The binder covers a patch of fibroblast growth factor where several strands, the loops beside them and the end of the chain come together. This surface mixes arginines and tyrosines with exposed aliphatic side chains and backbone groups available for hydrogen bonding. All structures and effects described here come from a structure prediction model, and real binding may differ.

Target sequence: MGWKLMSNPILSQLPVAAQPKEAAVQSGAGDYLLGIKRLRRLYCNVGIGFHLQVLPDGRIGGVHADTSDSLLELSPVERGVVSIFGVASRFFVAMSSKGKLYGSPFFTEECKFKEILLPNNYNAYECYRYPGMFIALSKNGKTKKGSRVSPTMKVTHFLPRL

Starting binder, 75 residues: QQPLELSADDLADLRYLEDLLRNYLRLMAKNAQNNGGGDDDDSEESMSEKLKILFKQIVKYARRFVRRFLRRRQQ

Predicted starting complex, target first:
Amino acid sequence: MGWKLMSNPILSQLPVAAQPKEAAVQSGAGDYLLGIKRLRRLYCNVGIGFHLQVLPDGRIGGVHADTSDSLLELSPVERGVVSIFGVASRFFVAMSSKGKLYGSPFFTEECKFKEILLPNNYNAYECYRYPGMFIALSKNGKTKKGSRVSPTMKVTHFLPRL
Amino acid sequence: QQPLELSADDLADLRYLEDLLRNYLRLMAKNAQNNGGGDDDDSEESMSEKLKILFKQIVKYARRFVRRFLRRRQQ
Repeated sequence: MGWKLMSNPILSQLPVAAQPKEAAVQSGAGDYLLGIKRLRRLYCNVGIGFHLQVLPDGRIGGVHADTSDSLLELSPVERGVVSIFGVASRFFVAMSSKGKLYGSPFFTEECKFKEILLPNNYNAYECYRYPGMFIALSKNGKTKKGSRVSPTMKVTHFLPRL
Repeated sequence: QQPLELSADDLADLRYLEDLLRNYLRLMAKNAQNNGGGDDDDSEESMSEKLKILFKQIVKYARRFVRRFLRRRQQ
């Protein structure tokens, strides 16, 4: 922590802080946290239930338990669009043009995901760079290619929880 | 003028617990239907491990939720 976080121009002077947050707070469920970073685990209710995790080697997977690698930082990058960052592993969740989930040590356009609130109060996470592809876990806790899934499938449904 | 005491995080915690419990019950029912004599050891051992994992998580987060609820009532 420390005073550098409070006075660091890169963190404190980002345009996000200057945006009209009152409108975002009033907009609805998907917009209610716009402009605020969130520490969450993303729970996918398939099989025994798995949390999205980012491993120390940058691989993306699923785990049932509350591991350090399943603690994620969701940061708004645009209205309704977030980055997903593994707090322990220090990788961003990213999706390739072929729908493969991977960990990126750098924030790129492939690290942006539309956060879509679903009727069951779970979220789907759609690749922003390549629309139509979604983050997904199988009932064995393995990732599924984002090109082979749709937001109507439970494998794409994630509950953000503490 | 009686706002709900439950936050969005509380509701997510309750939904998580509900889904864990539903998974547990579903696997218990599946295990009962597949109990044809116990000769399928790999399947039964894996099912037993799944049930233990789910029960442990359910107890952990039910206790966490109750603890947080009681703390807030004392404020």

The binder meets the target with two helices. Each design makes replacements in the template, the best binder so far, and is compared with it. Initially the template is the starting binder.

With R15D, D19E, R26K and L27R in the first helix, predicted affinity falls sharply. Binder Arg15 lies against target Tyr122 and Leu159 and hydrogen bonds to the Asn120 backbone; aspartate only grazes Leu159. Glu19 bonds to target Asn45 and Tyr122, and Arg27 takes over from position 26 at the target's Gly47 backbone. However, Lys26 sits near the like charge of target Lys154, the pose shifts, and binder Asp9 loses its salt bridge to target Arg40.

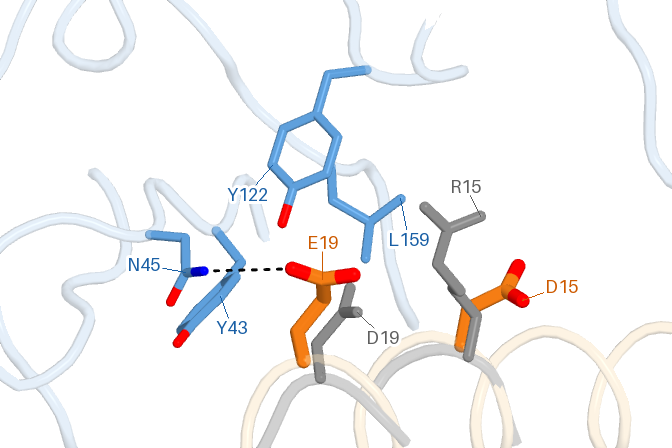
D19E and R15D near target Asn45, Tyr122 and Leu159, with old side chains gray, new ones orange and target residues blue. Each close-up shows one of several predicted models, with close polar atoms joined by dashes; the discussion ignores those that don't recur across predictions.

L54K and R64E, in the second helix, are predicted to destabilize the complex. Lysine trades the leucine's nonpolar contact with target Ile48 for a backbone hydrogen bond. Glutamate removes a positive charge near target Arg161, but also gives up the arginine's bond to the target's Leu162 backbone and finds no lasting partner.

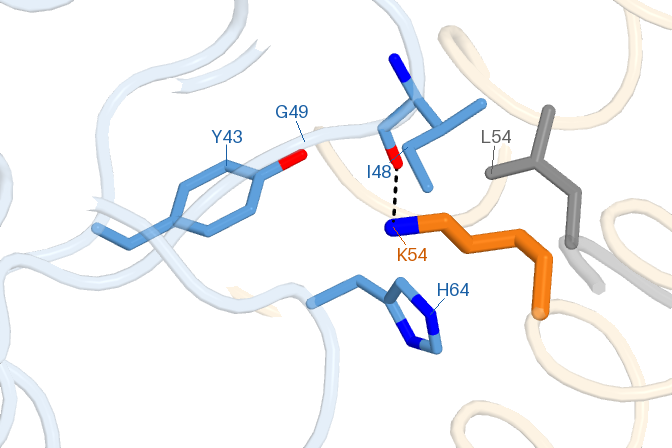
L54K beside target Tyr43, Ile48, Gly49 and His64.

The design carrying A12N, Y16L, N23A and K50R is a much poorer predicted binder. The model cannot place it reliably, so its contacts are unknown. In the template, Tyr16 rests against target Tyr43, His51 and Arg161, while Asn23 bonds to target Tyr43 and Asn45. Removing both that ring and that amide is a plausible cause.

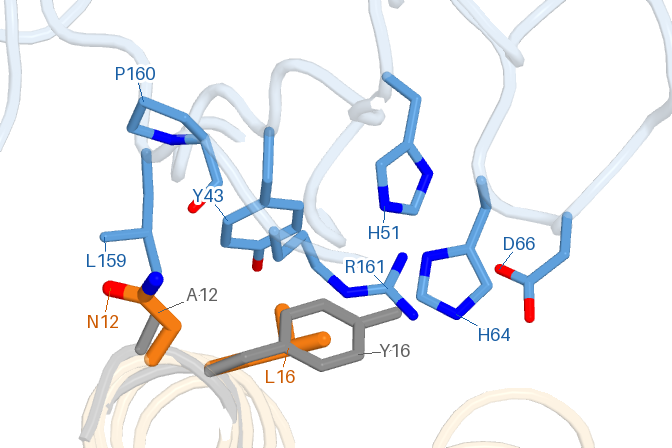
Y16L and A12N overlaid on the template's pose, near target Tyr43, His51, Leu159 and Arg161.

For D9S, R15E, Y16F and L54I, the predicted effect is strongly negative. Phe16 and Ile54 preserve their predecessors' packing. Serine, however, loses the salt bridge to target Arg40, and Glu15 retains only target Leu159, making these two the likelier culprits.

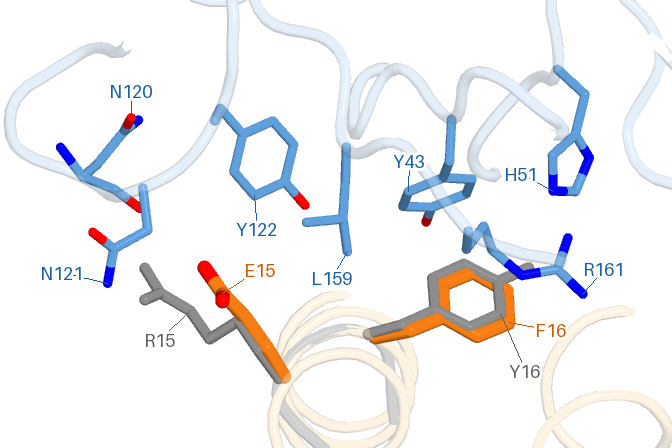
Y16F and R15E among target Tyr43, His51, Tyr122, Leu159 and Arg161.

D9M with N23Q is predicted to bind far worse. Methionine still touches target Leu162 but has no charge to offer Arg40. The longer amide at binder position 23 reaches the target's Gly47 backbone in place of Tyr43 and Asn45, and the pose shifts, suggesting that length matters here.

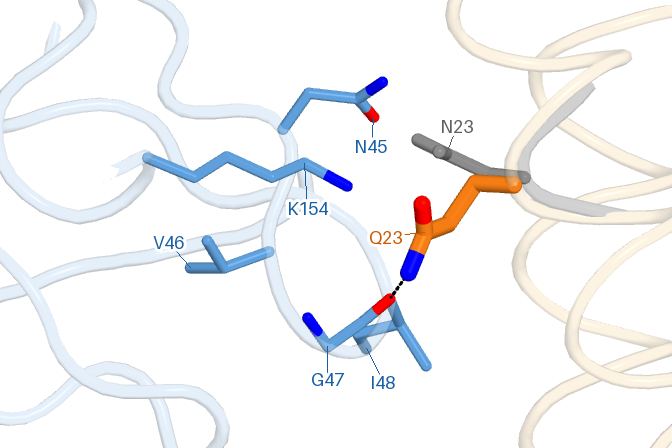
N23Q beside target Asn45, Gly47 and Ile48.

Predicted affinity falls with L20G and Y61R. Glycine removes a light contact with target Tyr43 and His64 and generally weakens helices. Binder Tyr61 bonds to both Asp66 and Arg161 of the target, whereas arginine holds neither, perhaps repelled by Arg161. Binder Gln57 and Lys60 also let go of target Asp66.

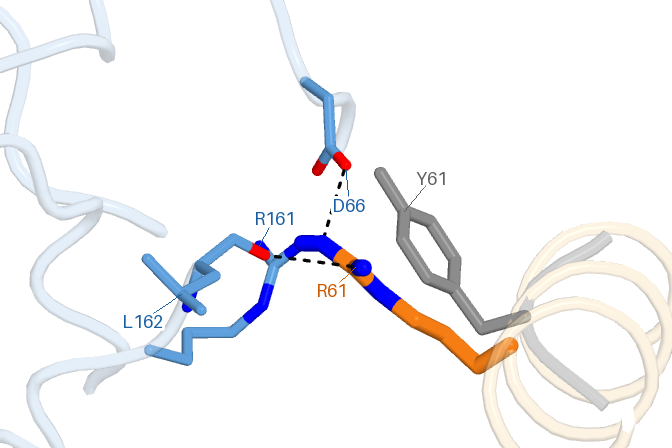
Y61R near target Asp66, Arg161 and Leu162.

Together, D9L, L20F, L27I and Y61K are predicted to destabilize the complex severely. No dependable pose emerges. The design removes the acid facing target Arg40 and brings a positive charge toward target Arg161, either of which could contribute.

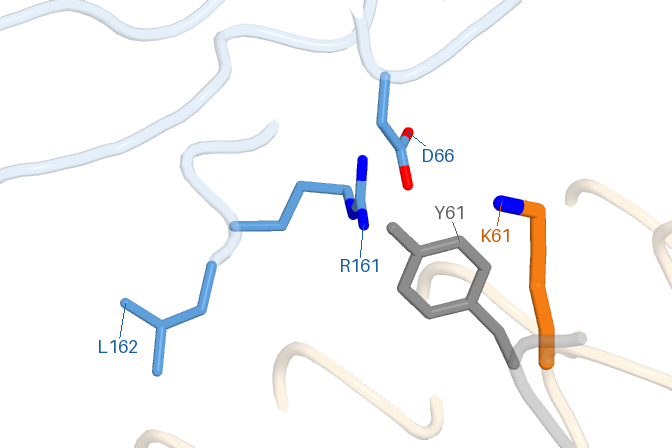
Y61K overlaid on the template's pose, near target Asp66, Arg161 and Leu162.

Y16E and L54E make a far poorer predicted binder. Its placement is again uncertain. Acids replace the ring lying against target Tyr43 and His51 and the leucine covering target Ile48, probably a poor match for these packing sites.

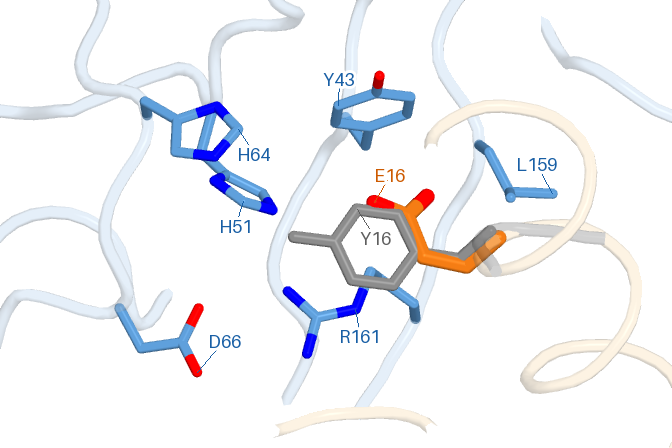
Y16E overlaid on the template's pose, near target Tyr43, His51 and Arg161.

With N35K and Y61D, predicted affinity rises. Position 35, in the binder's loop, has no lasting target contact either way. Asp61 exchanges the tyrosine's hydrogen bonds and packing for a salt bridge to target Arg161, which probably outweighs its closeness to the like charge of target Asp66. Binder Asp13 also gains a bond to the target's Leu162 backbone, and Leu20 settles against target Tyr43. This design becomes the template.

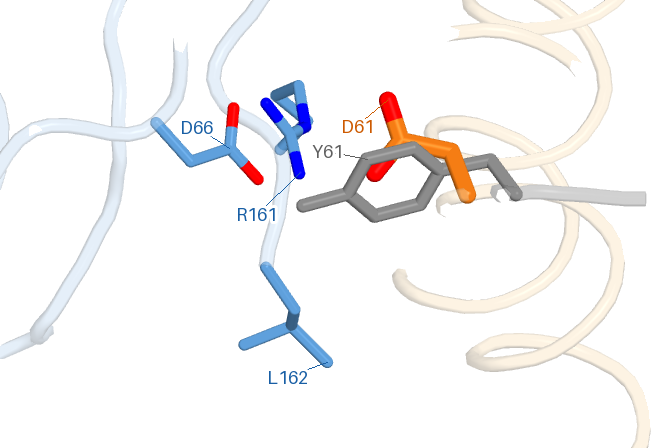
Y61D near target Asp66, Arg161 and Leu162.

The predicted effect of D9L and N23L is strongly negative. Leu9 merely brushes target Arg40, where aspartate forms a salt bridge. Leu23 touches target Gly47 and Ile48 but cannot hydrogen bond to Tyr43 and Asn45. Nonpolar contact appears to be a poor substitute for these polar links.

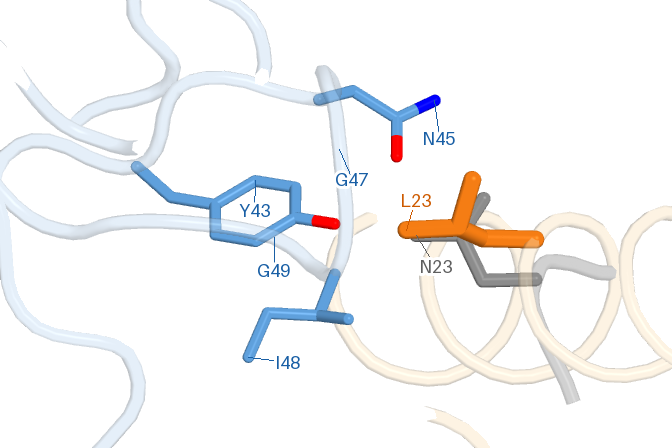
N23L among target Tyr43, Asn45, Gly47 and Ile48.

A12E with L54Q is predicted to bind much worse. Where alanine only skims target Leu159 and Pro160, glutamate reaches Arg40 and the Gly28 backbone. Gln54 keeps contact with target Ile48 and bonds to its backbone. These apparent gains come with losses that may matter more: binder Arg15 leaves target Asn120 and Tyr122, and Arg26 leaves target Gly47.

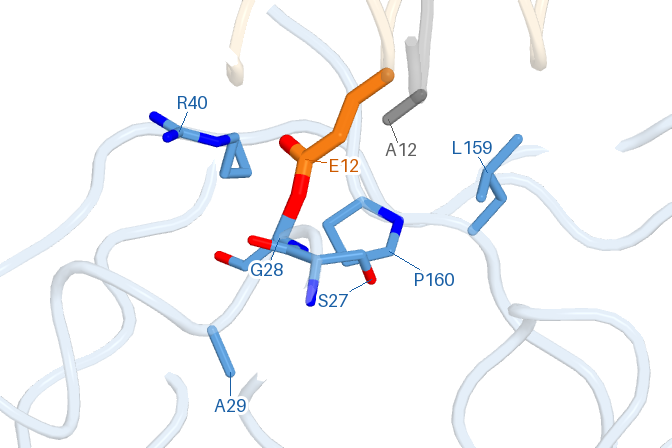
A12E among target Gly28, Arg40, Leu159 and Pro160.

Predicted affinity falls steeply with D9Y, N23A, L27I and I53R. Tyr9 lies against target Ser7, Arg40 and Leu162, but its link to Arg40 is an uncharged side chain's hydrogen bond. Ala23 loses the bonds to target Tyr43 and Asn45, and Arg53 loosens contact with target His64. Closer packing of Ile27 against target Ile48 evidently does not compensate.

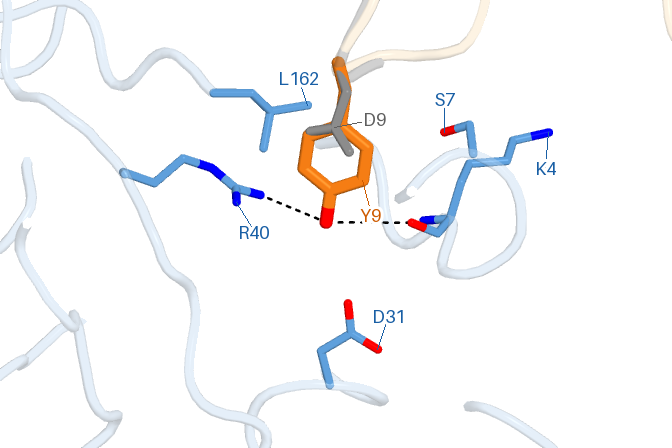
D9Y among target Ser7, Arg40 and Leu162.

D13Q, R15K, L54I and R64K leave predicted affinity essentially unchanged, and the template stays. Gln13 keeps the bond to the target's Leu162 backbone, Lys15 still lies along target Tyr122 and Leu159, and Ile54 still covers target Ile48. Lys64 trades a bond to target Leu162 for a salt bridge with Asp66. These conservative replacements seem to preserve the necessary chemistry.

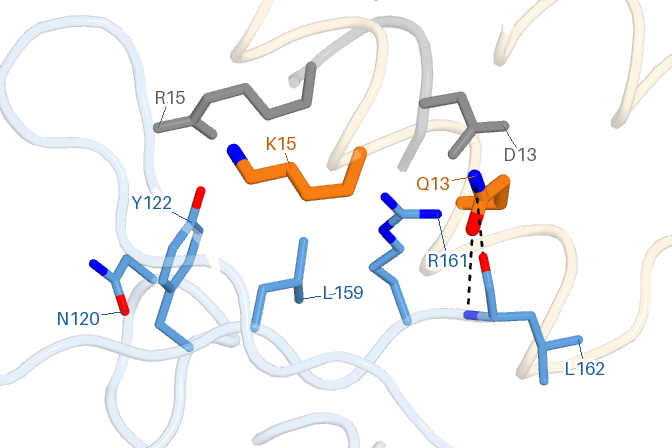
R15K and D13Q near target Asn120, Tyr122, Leu159 and Leu162.

The pair D9E and R15P is predicted to destabilize the complex greatly. Glutamate keeps the charge yet misses the salt bridge to target Arg40, so reach may matter too. Proline retains only target Leu159 among the arginine's partners and is likely to strain the helix.

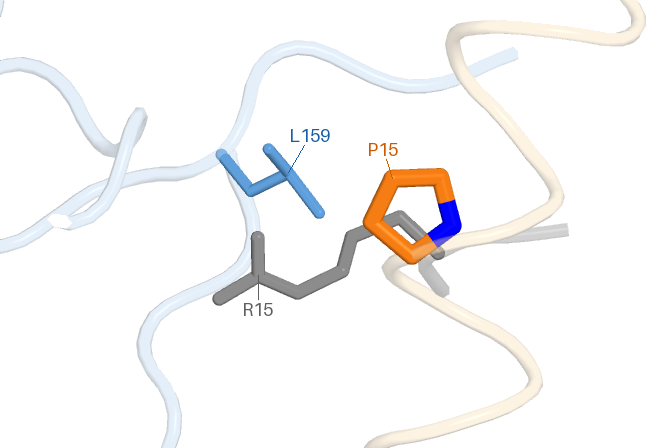
R15P beside target Leu159.

Combining D9N, A12N, D13E and N23H gives a poorer predicted binder. Asn12 adds a bond to the target's Pro160 backbone, and Glu13 trades its bond to target Leu162 for a salt bridge with Arg161. Against this, Asn9 loses target Arg40, and His23 bonds to target Asn45 and Gly47 but no longer Tyr43, which may explain the net loss.

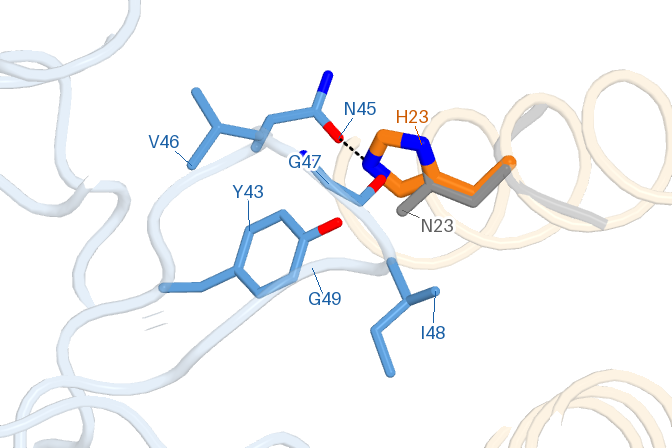
N23H among target Tyr43, Asn45 and Gly47.

A12N, I53K, K60I and F69L are predicted to stabilize the complex. Asn12 turns alanine's glancing contact into packing against target Leu159 and a bond to the Pro160 backbone, this time with binder Asp9 and Asn23 intact. Lys53 lies against target Ile48 and bonds through its backbone to His64, which the isoleucine touched. Ile60 gives up a salt bridge to target Asp66, and position 69 stays off the interface. Binder Arg15 moves from target Asn120 and Tyr122 to Asn121. No single replacement can be credited, and all four enter the template.

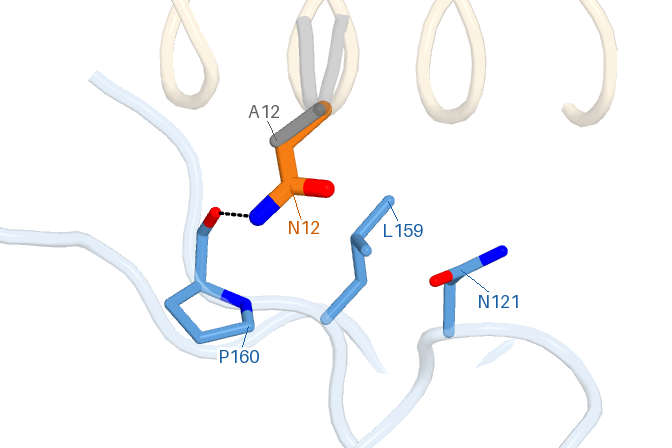
A12N near target Asn121, Leu159 and Pro160.

With D13V, R15L, Y16F and R68I, the binder is predicted to bind worse. Leu15 rests against target Tyr122 and Leu159 in place of Asn121. Phe16 keeps the ring's packing but lacks the hydroxyl, losing this template's bond to target Arg161. Val13 and Ile68 largely release target Leu162, so a looser hold on the target's chain end may be responsible.

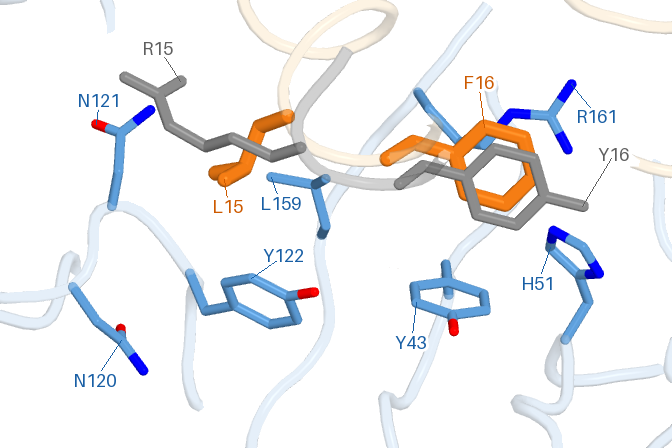
Y16F and R15L among target Tyr43, His51, Tyr122, Leu159 and Arg161.

The predicted effect of L11F and R73L is neutral. Neither position holds a lasting contact with the target before or after, and the template is kept.

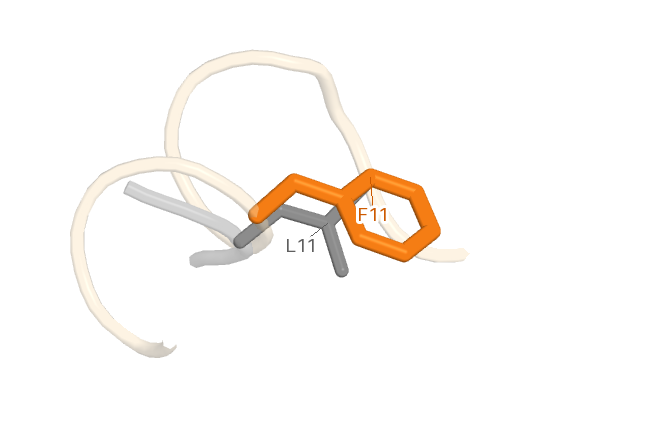
L11F, with no target residue close enough to draw.

E18Q with R73L binds about as well as the template in the prediction. Both positions remain off the interface, which probably explains why losing their charges matters little.

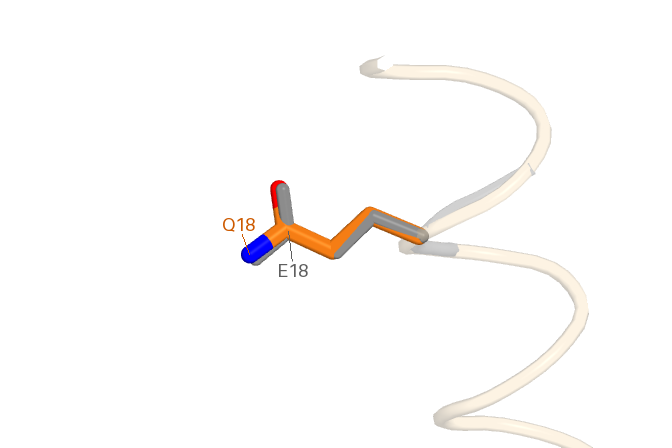
E18Q, with no target residue close enough to draw.

The best design carries A12N, N35K, I53K, K60I, Y61D and F69L. It is a better predicted binder than the start, with a confidently modelled interface.

Final binder: QQPLELSADDLNDLRYLEDLLRNYLRLMAKNAQNKGGGDDDDSEESMSEKLKKLFKQIVIDARRFVRRLLRRRQQ

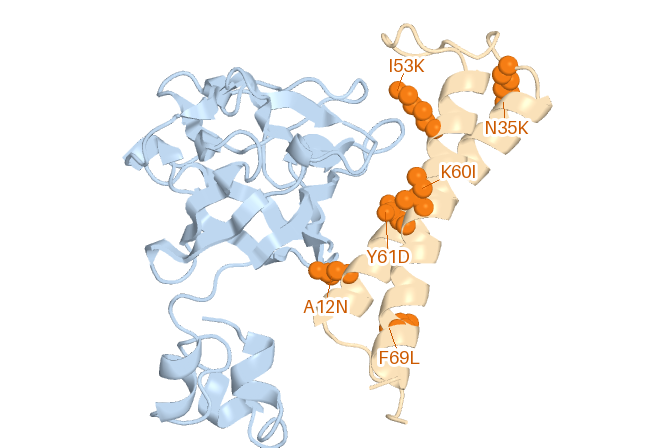
The final complex, with the target pale blue, the binder pale orange and side chains that differ from the start as orange spheres.

The predictions favor short, well-placed polar side chains around an aromatic center, though replacements always come in groups and individual roles are inferred. In the first helix, the binder wants Asp9 against target Arg40 and Asn23 against target Tyr43 and Asn45; every design altering either is predicted to bind worse. Between them, Tyr16 supplies a ring for target Tyr43, His51 and Arg161. Asn12 suits the target's Pro160 backbone, position 13 a polar group for the Leu162 backbone, and position 15 a long basic side chain. Binder Asp19 and Arg26 add bonds to target Tyr122 and Gly47.

In the second helix, the predictions favor leucine or isoleucine at position 54 over target Ile48, with Lys53 alongside, and aspartate at 61 facing target Arg161. They disfavor a positive charge at 61, charged or polar side chains at 54, acids at 15 or 16, proline or glycine at the helical positions tried, and new contacts gained at the expense of the links from Asp9 and Asn23.